How do you hold on to a protein surface where oily side chains sit right beside charged ones? On this response regulator transcription factor from Sphaerotilaceae, the site mixes proline, valine and phenylalanine with arginine, lysine and asparagine. A binder has to cover nonpolar surface while compensating any polar group it takes away from water.

The target sequence: MTVKVLILEGNPVARGFLGRVVRESFSDAISITEAGDTQGARRQIAQAGPDPFRLVLIDLELPDGQALELLAELAGQPALCLVTTLYADDEHLFPALQRGADGYLFKEDRFELLVEALQRTVRGQPPLSPAIARRLLSHFRAGAFAAGPSRPPAWPNEPPQLTPRENEVLTFLSKGFTIKEIAGLLRLDWSSVNDQILAIYRKLKPG

The starting design, a 72-residue minibinder: MAKEYRLEENPYYVYNGNRILFVQESDDPDLIALYDGPATGDPEEQFRSISKNPDNFELVTLAELLRLMKSL

Modelled complex:
Amino acid sequence: MTVKVLILEGNPVARGFLGRVVRESFSDAISITEAGDTQGARRQIAQAGPDPFRLVLIDLELPDGQALELLAELAGQPALCLVTTLYADDEHLFPALQRGADGYLFKEDRFELLVEALQRTVRGQPPLSPAIARRLLSHFRAGAFAAGPSRPPAWPNEPPQLTPRENEVLTFLSKGFTIKEIAGLLRLDWSSVNDQILAIYRKLKPG
Amino acid sequence: MAKEYRLEENPYYVYNGNRILFVQESDDPDLIALYDGPATGDPEEQFRSISKNPDNFELVTLAELLRLMKSL
């Protein structure tokens, strides 16, 4: 079965680099389509017809400024969407996760780490680096300060809070512990820790 | 637009009117071979001349290259 991949990246060198990451992440039978802007990406998605893309990489720093809009358009579709950006502190990263991004790649990471991150996301095991875990803690702690201690939402659409277990998992991730180490510390199996990470991601997405 | 880009599958190059980058894949997947210097005329002729000596290329990461390209 051929895995259809769309790479939306405005910089031609970065686009070529990401193509190599994708080719290394899957054995054979992949088809890579490239686009330099969102208009081109929309054309490629429309032209795919009955054989849609399974994976879409979306650069957050597109010159046309429409990466988040395209991501929102794709959120209701079966394709996995990973966002790419140069640095972990990109201001659009959390908005992208909230709009349905299934994972992320940082262009500053080493090649083998990018390959591993992509492979994990496709297997339903999204990466959550210590840097992102720290940013997620800051995000949810800001909401917790505003809302007080953990409690049910007081009104519709109030941002959800982390459960105590989710907070423990995220805290260990922020300190550089592996999922296996966290599972041991919390007396959980590996898949239960992954489920906590997925639950944290779901709490970033509205509705 | 102050920047012009021309990329071909290995070799690649990027320039603005007075500066040129030649970009090639390297044997190390973490590294890219980069020449960065003044544009001296026809890019294809310059590339052929520069490529005669592999020491004209510096190995850089993608992040280093992208930071450089933003400064052009």

Every structure and every shift in binding here is computed, not measured. Each mutant is built on the baseline, the best design so far, and its replacements carry forward only if it improves on that baseline.

Q: Is the Leu7Val, Leu62Met mutant predicted to bind more tightly than the starting design?

A: No, far less tightly. In the baseline, binder Leu7 rests against target Pro12 and Val13, and binder Leu62 against target Ala14 and Phe17. The mutant has no reliable placement, so a spoiled hydrophobic fit is only a guess.

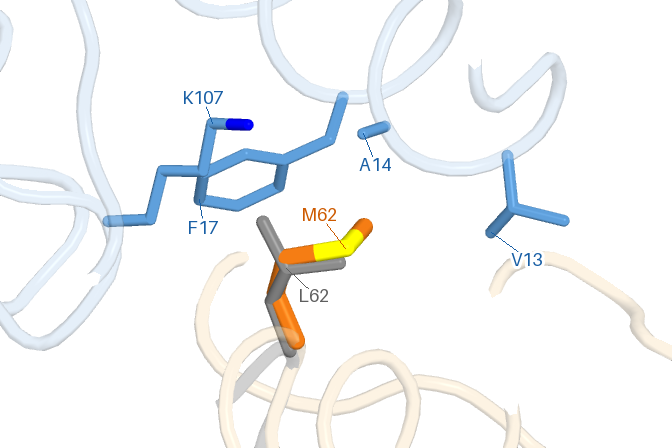
Leu62Met near target Val13, Ala14 and Phe17, with the old side chain gray, the new one orange and target residues blue. In every panel, a dashed line is a polar contact in that particular model; the text goes by what most predictions agree on, which may be fewer bonds.

Q: What do Val23Ile and Pro29Tyr do to predicted binding?

A: They weaken it sharply. The binder's strand residue Val23 normally meets target Val13, and its loop residue Pro29 meets target Phe111. Both replacements add bulk, which may be hard to accommodate, but the complex is too uncertain to tell.

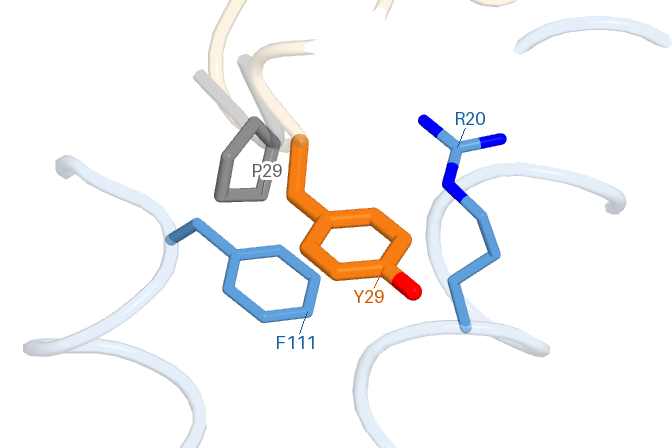
Pro29Tyr, overlaid on the baseline pose, with target Arg20 and Phe111.

Q: Tighter or looser modelled binding after Glu25Trp, Pro29Tyr and Arg67Ile?

A: Looser. Binder Trp25 lies against target Gly16, Phe17 and Arg20, and binder Tyr29 reaches Arg20 as well as target Phe111. But Glu25's salt bridge to Arg20 is gone, and Arg67Ile turns a hydrogen bond with target Tyr87 into simple packing. The added contact apparently cannot repay those polar losses.

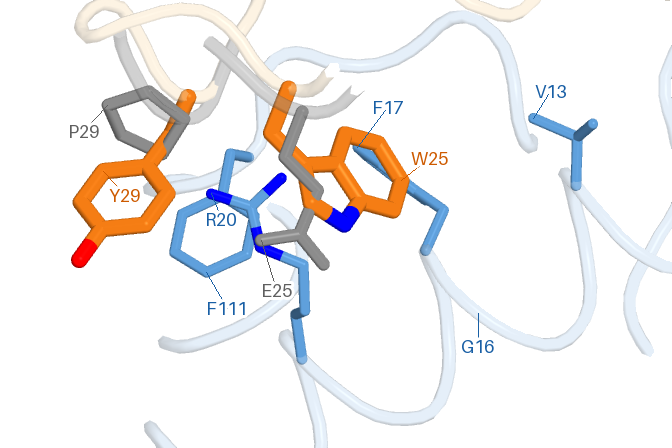
Pro29Tyr and Glu25Trp with target Gly16, Phe17, Arg20 and Phe111.

Q: Is the Glu4Val, Met69Gln mutant predicted to be affinity-enhancing, affinity-reducing or neutral?

A: Affinity-enhancing. In a binder loop, Glu4 has no lasting partner, whereas Val4 settles against target Pro12. On the binder's second helix, Gln69 hydrogen-bonds to target Asn11, which Met69 only leans on. Either match could explain the gain, which comes even though binder Leu66 loses touch with target Ala14. Both replacements join the baseline.

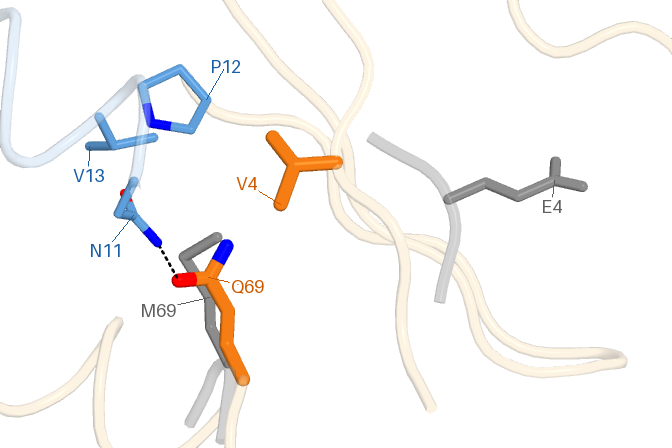
Met69Gln and Glu4Val with target Asn11, Pro12 and Val13.

Q: Do Glu25Lys and Arg67Ile cost us any predicted binding?

A: Yes, binding drops. Binder Lys25 puts a positive charge where glutamate pairs with target Arg20, and finds no stable contact. Binder Ile67 gives up the hydrogen bond to target Tyr87 and merely grazes target Leu86. Both losses plausibly matter.

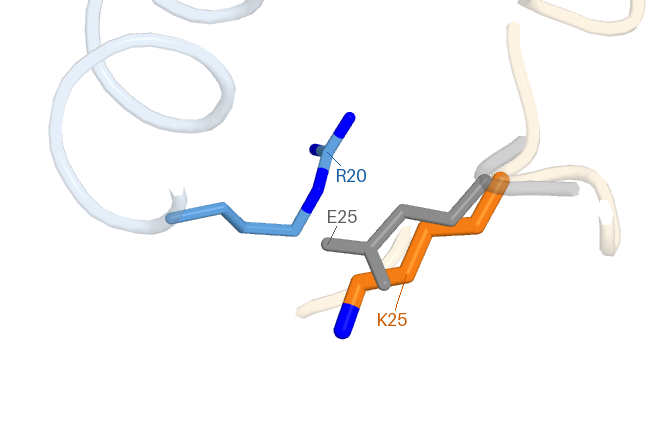
Glu25Lys with target Arg20.

Q: Is the Asn18Asp, Gln24Glu, Ile32Phe mutant expected to bind more tightly than the baseline?

A: Yes, more tightly. On the binder's fourth strand, Ile32 hardly reaches target Val13, but the larger Phe32 ring covers both Val13 and target Phe17. Binder positions 18 and 24 make no persistent contact before or after. The ring is the visible explanation, though added negative charge might also suit this arginine-bearing site. All three carry forward.

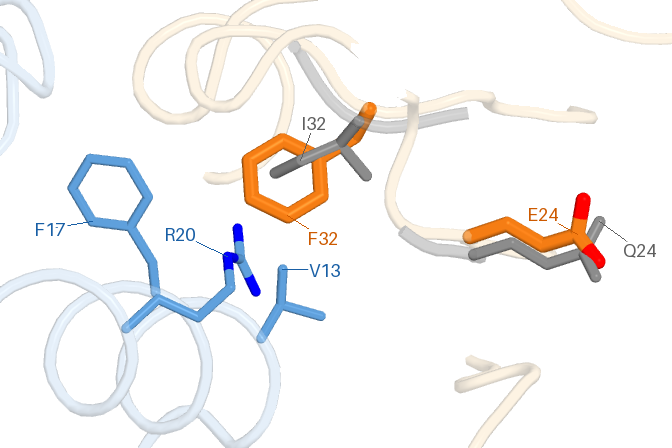
Ile32Phe and Gln24Glu with target Val13, Phe17 and Arg20.

Q: What do Leu65Thr and Lys70Leu do to computed binding?

A: They weaken it greatly, leaving no trustworthy pose. On the baseline's second helix, Leu65 touches target Val13 and Lys70 forms a salt bridge with target Glu61. A hydroxyl beside nonpolar surface, the missing charge, or both could be responsible.

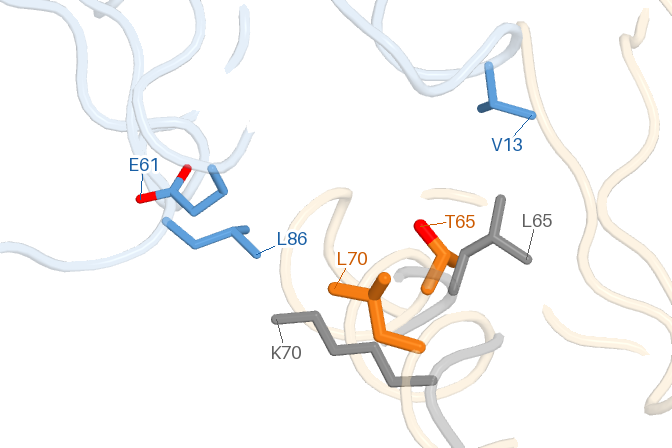
Leu65Thr and Lys70Leu with target Val13, Glu61 and Leu86.

Q: Tighter or looser predicted binding after Leu7Asn and Leu66Ser?

A: Much looser. Binder Leu66 fits against target Asn11 and Leu86, while the small, polar serine only brushes Leu86. Binder Arg67 also loses its hydrogen bond to target Tyr87. Binder position 7 now has no steady contact either way, although asparagine could unsettle its strand.

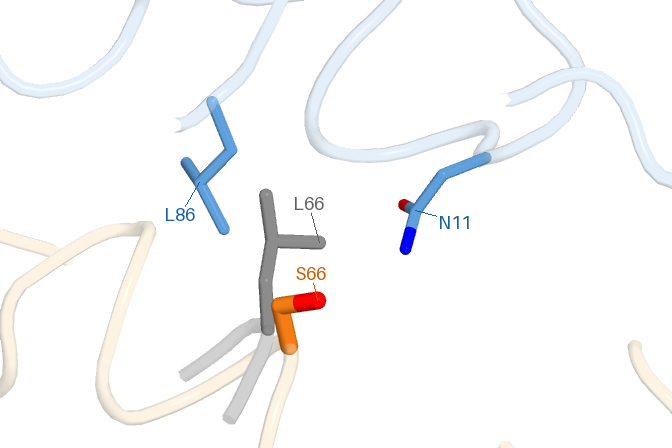
Leu66Ser with target Asn11 and Leu86.

Q: Do the predictions class Tyr5Lys, Glu9Asp and Pro54Lys together as affinity-enhancing, affinity-reducing or neutral?

A: Strongly affinity-reducing. None of these binder positions consistently touches the target in the baseline, and the mutant cannot be placed with confidence. The contacts do not explain this result.

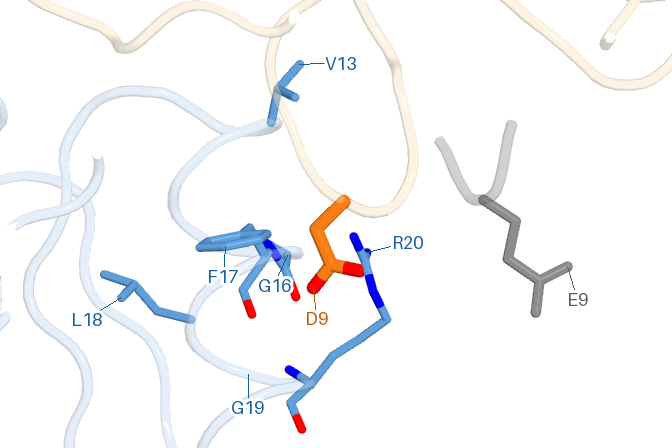
Glu9Asp, overlaid on the baseline pose, with target Val13, Phe17 and Arg20.

Q: Do Arg48Glu and Leu65Val cost us anything in modelled binding?

A: No, binding improves, and both enter the baseline. Binder position 48, on the first helix, has no regular target contact with either side chain, and binder Val65 only skims the target Val13 that leucine rests on. The contacts offer no clear reason for the gain; a more favorable overall charge is one possibility.

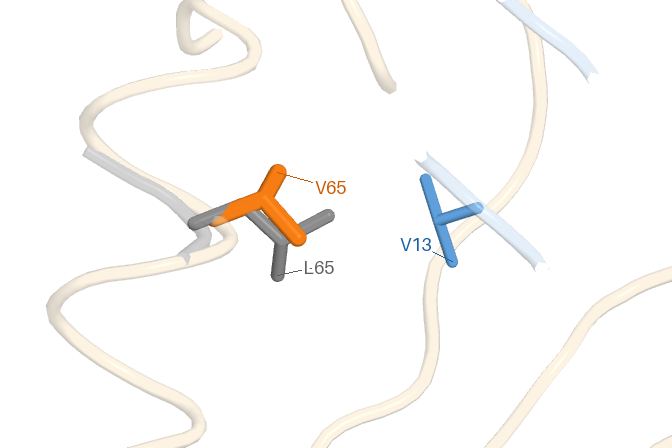
Leu65Val with target Val13.

Q: Is the Val23Thr, Glu25Tyr, Ala63Ser mutant predicted to bind more tightly than the baseline?

A: No, less tightly. Binder Thr23 still meets target Val13, and binder Ser63 sits more firmly on target Leu86 than alanine does. Binder Tyr25 stays against target Arg20 but cannot form the salt bridge, a likely cost. Packing also lapses between binder Val4 and target Pro12, and between binder Asp30 and target Phe111.

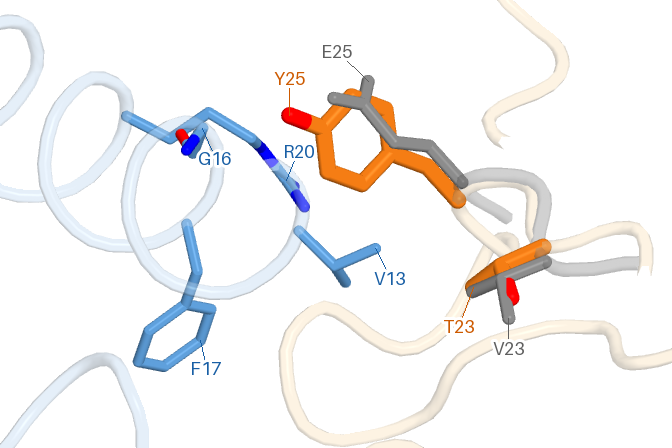
Glu25Tyr and Val23Thr with target Val13, Phe17 and Arg20.

Q: What are Leu62Phe and Arg67Gly expected to do to binding?

A: They weaken it severely, and no dependable complex emerges. Binder Leu62 nestles among target Val13, Ala14 and Phe17, where a rigid ring may not fit. Binder Arg67 by now only grazes target Tyr87, but glycine could destabilize the binder's helix.

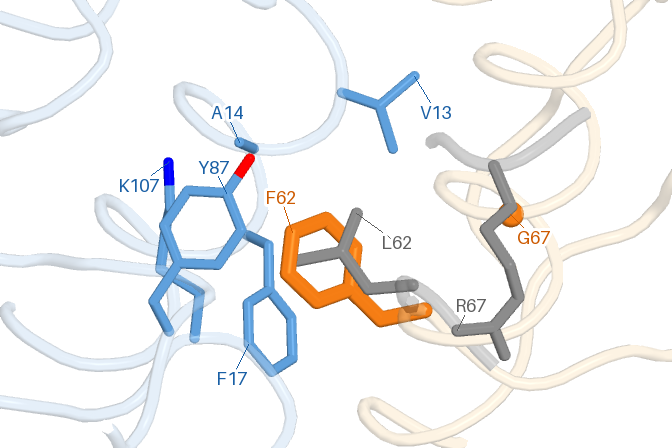
Leu62Phe and Arg67Gly with target Val13, Ala14, Phe17 and Tyr87.

Q: Tighter or looser computed binding after Ser49Glu and Ile50Val?

A: Neither, really. Both sit on the binder's first helix, without lasting target contact before or after. Binder Asp30 stops packing against target Phe111, with no evident net penalty. The baseline stays as it is.

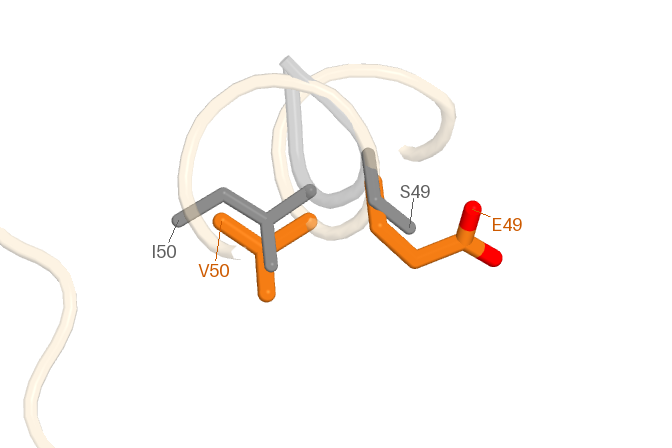
Ser49Glu and Ile50Val, with no target residue near enough to draw.

Q: Is the Asp30Lys, Gln69Ser mutant modelled as affinity-enhancing, affinity-reducing or neutral?

A: Affinity-reducing, by a wide margin. The binder's loop residue Asp30 forms a salt bridge with target Arg110 and a hydrogen bond to the backbone of target Phe111. Lysine would be expected to repel that arginine, and serine may be too short to keep binder Gln69's bond to target Asn11. The mutant's position is too uncertain to check either idea.

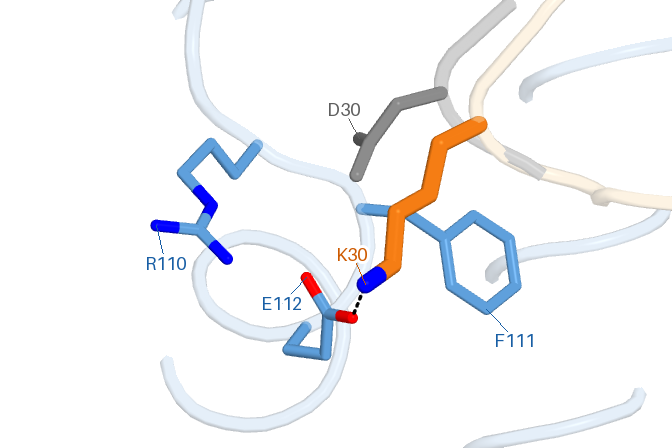
Asp30Lys with target Arg110, Phe111 and Glu112.

Q: Is there a predicted binding cost to Val23Glu, Asp30Glu and Arg67Leu?

A: Yes, a large one, although the contacts mostly survive. Binder Glu30 keeps aspartate's bonds to target Arg110 and Phe111, and binder position 67 still brushes target Tyr87. The backbone of binder Pro29 even gains a hydrogen bond to target Arg20, and binder Leu62 reaches target Lys107. Misplaced charge may outweigh all this: Glu30 approaches target Glu112, and binder Glu23 puts an acid in place of valine against nonpolar target Val13.

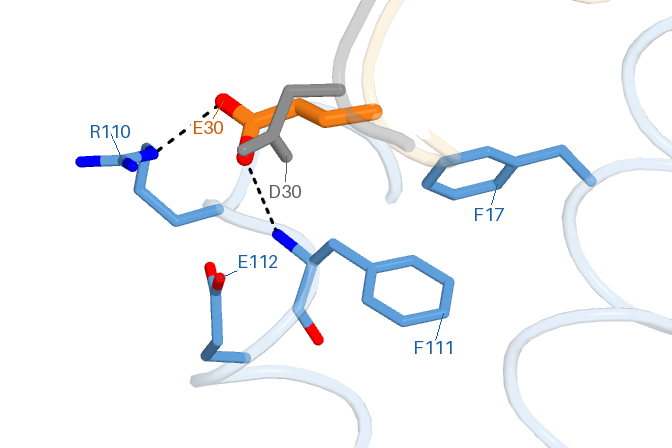
Asp30Glu with target Arg110, Phe111 and Glu112.

Q: Is the Pro29Tyr, Asp30His, Ala63Met mutant computed to bind more tightly than the baseline?

A: No, far less tightly, with no convincing pose. Histidine removes the negative charge facing target Arg110, tyrosine displaces the proline resting on target Phe111, and methionine adds bulk where alanine just reaches target Leu86 and Tyr87. Any of these could contribute.

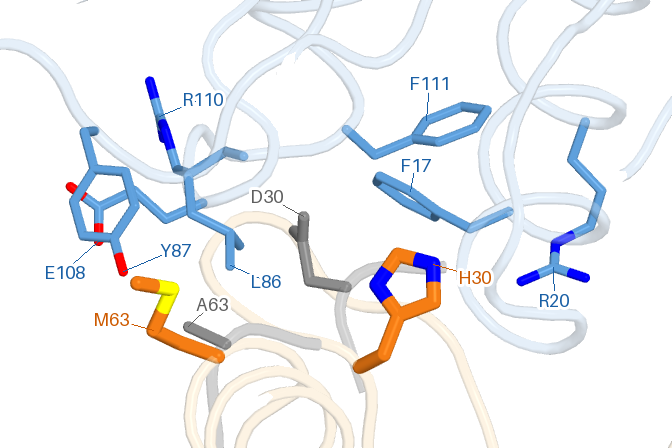
Asp30His and Ala63Met with target Leu86, Tyr87, Arg110 and Phe111.

The best design overall carries Glu4Val, Asn18Asp, Gln24Glu, Ile32Phe, Arg48Glu, Leu65Val and Met69Gln. It is predicted to bind far better than the start, with a confidently modelled interface.

Its sequence: MAKVYRLEENPYYVYNGDRILFVEESDDPDLFALYDGPATGDPEEQFESISKNPDNFELVTLAEVLRLQKSL

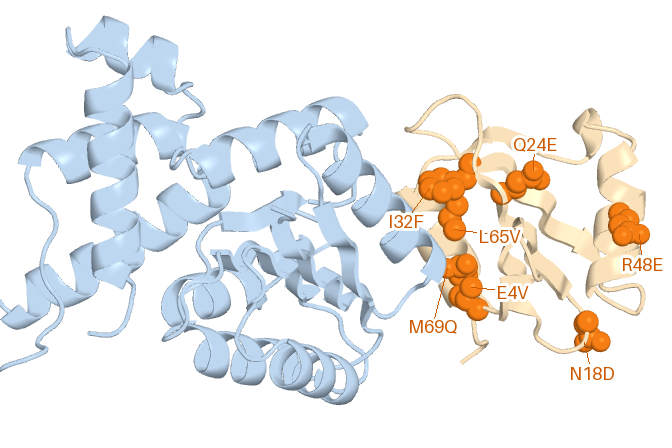
The whole final complex, with the target pale blue, the binder pale orange and side chains that differ from the start as orange spheres.

Because replacements always come in groups here, lessons about single positions are inferences. The predictions favor a nonpolar cover over target Pro12, Val13, Ala14 and Phe17, supplied by binder Val4, Tyr12, Val23, Phe32 and Leu62. Beside it, binder Leu66 suits target Leu86, and binder Pro29 suits target Phe111.

They also favor matched polar partners on the binder: glutamate at 25 for target Arg20, aspartate at 30 for target Arg110 and the Phe111 backbone, and glutamine at 69 for target Asn11. They argue against trading either acid for an aromatic or positive side chain, putting charge against target Val13, enlarging binder Pro29 or Leu62, or making binder Leu66 small and polar.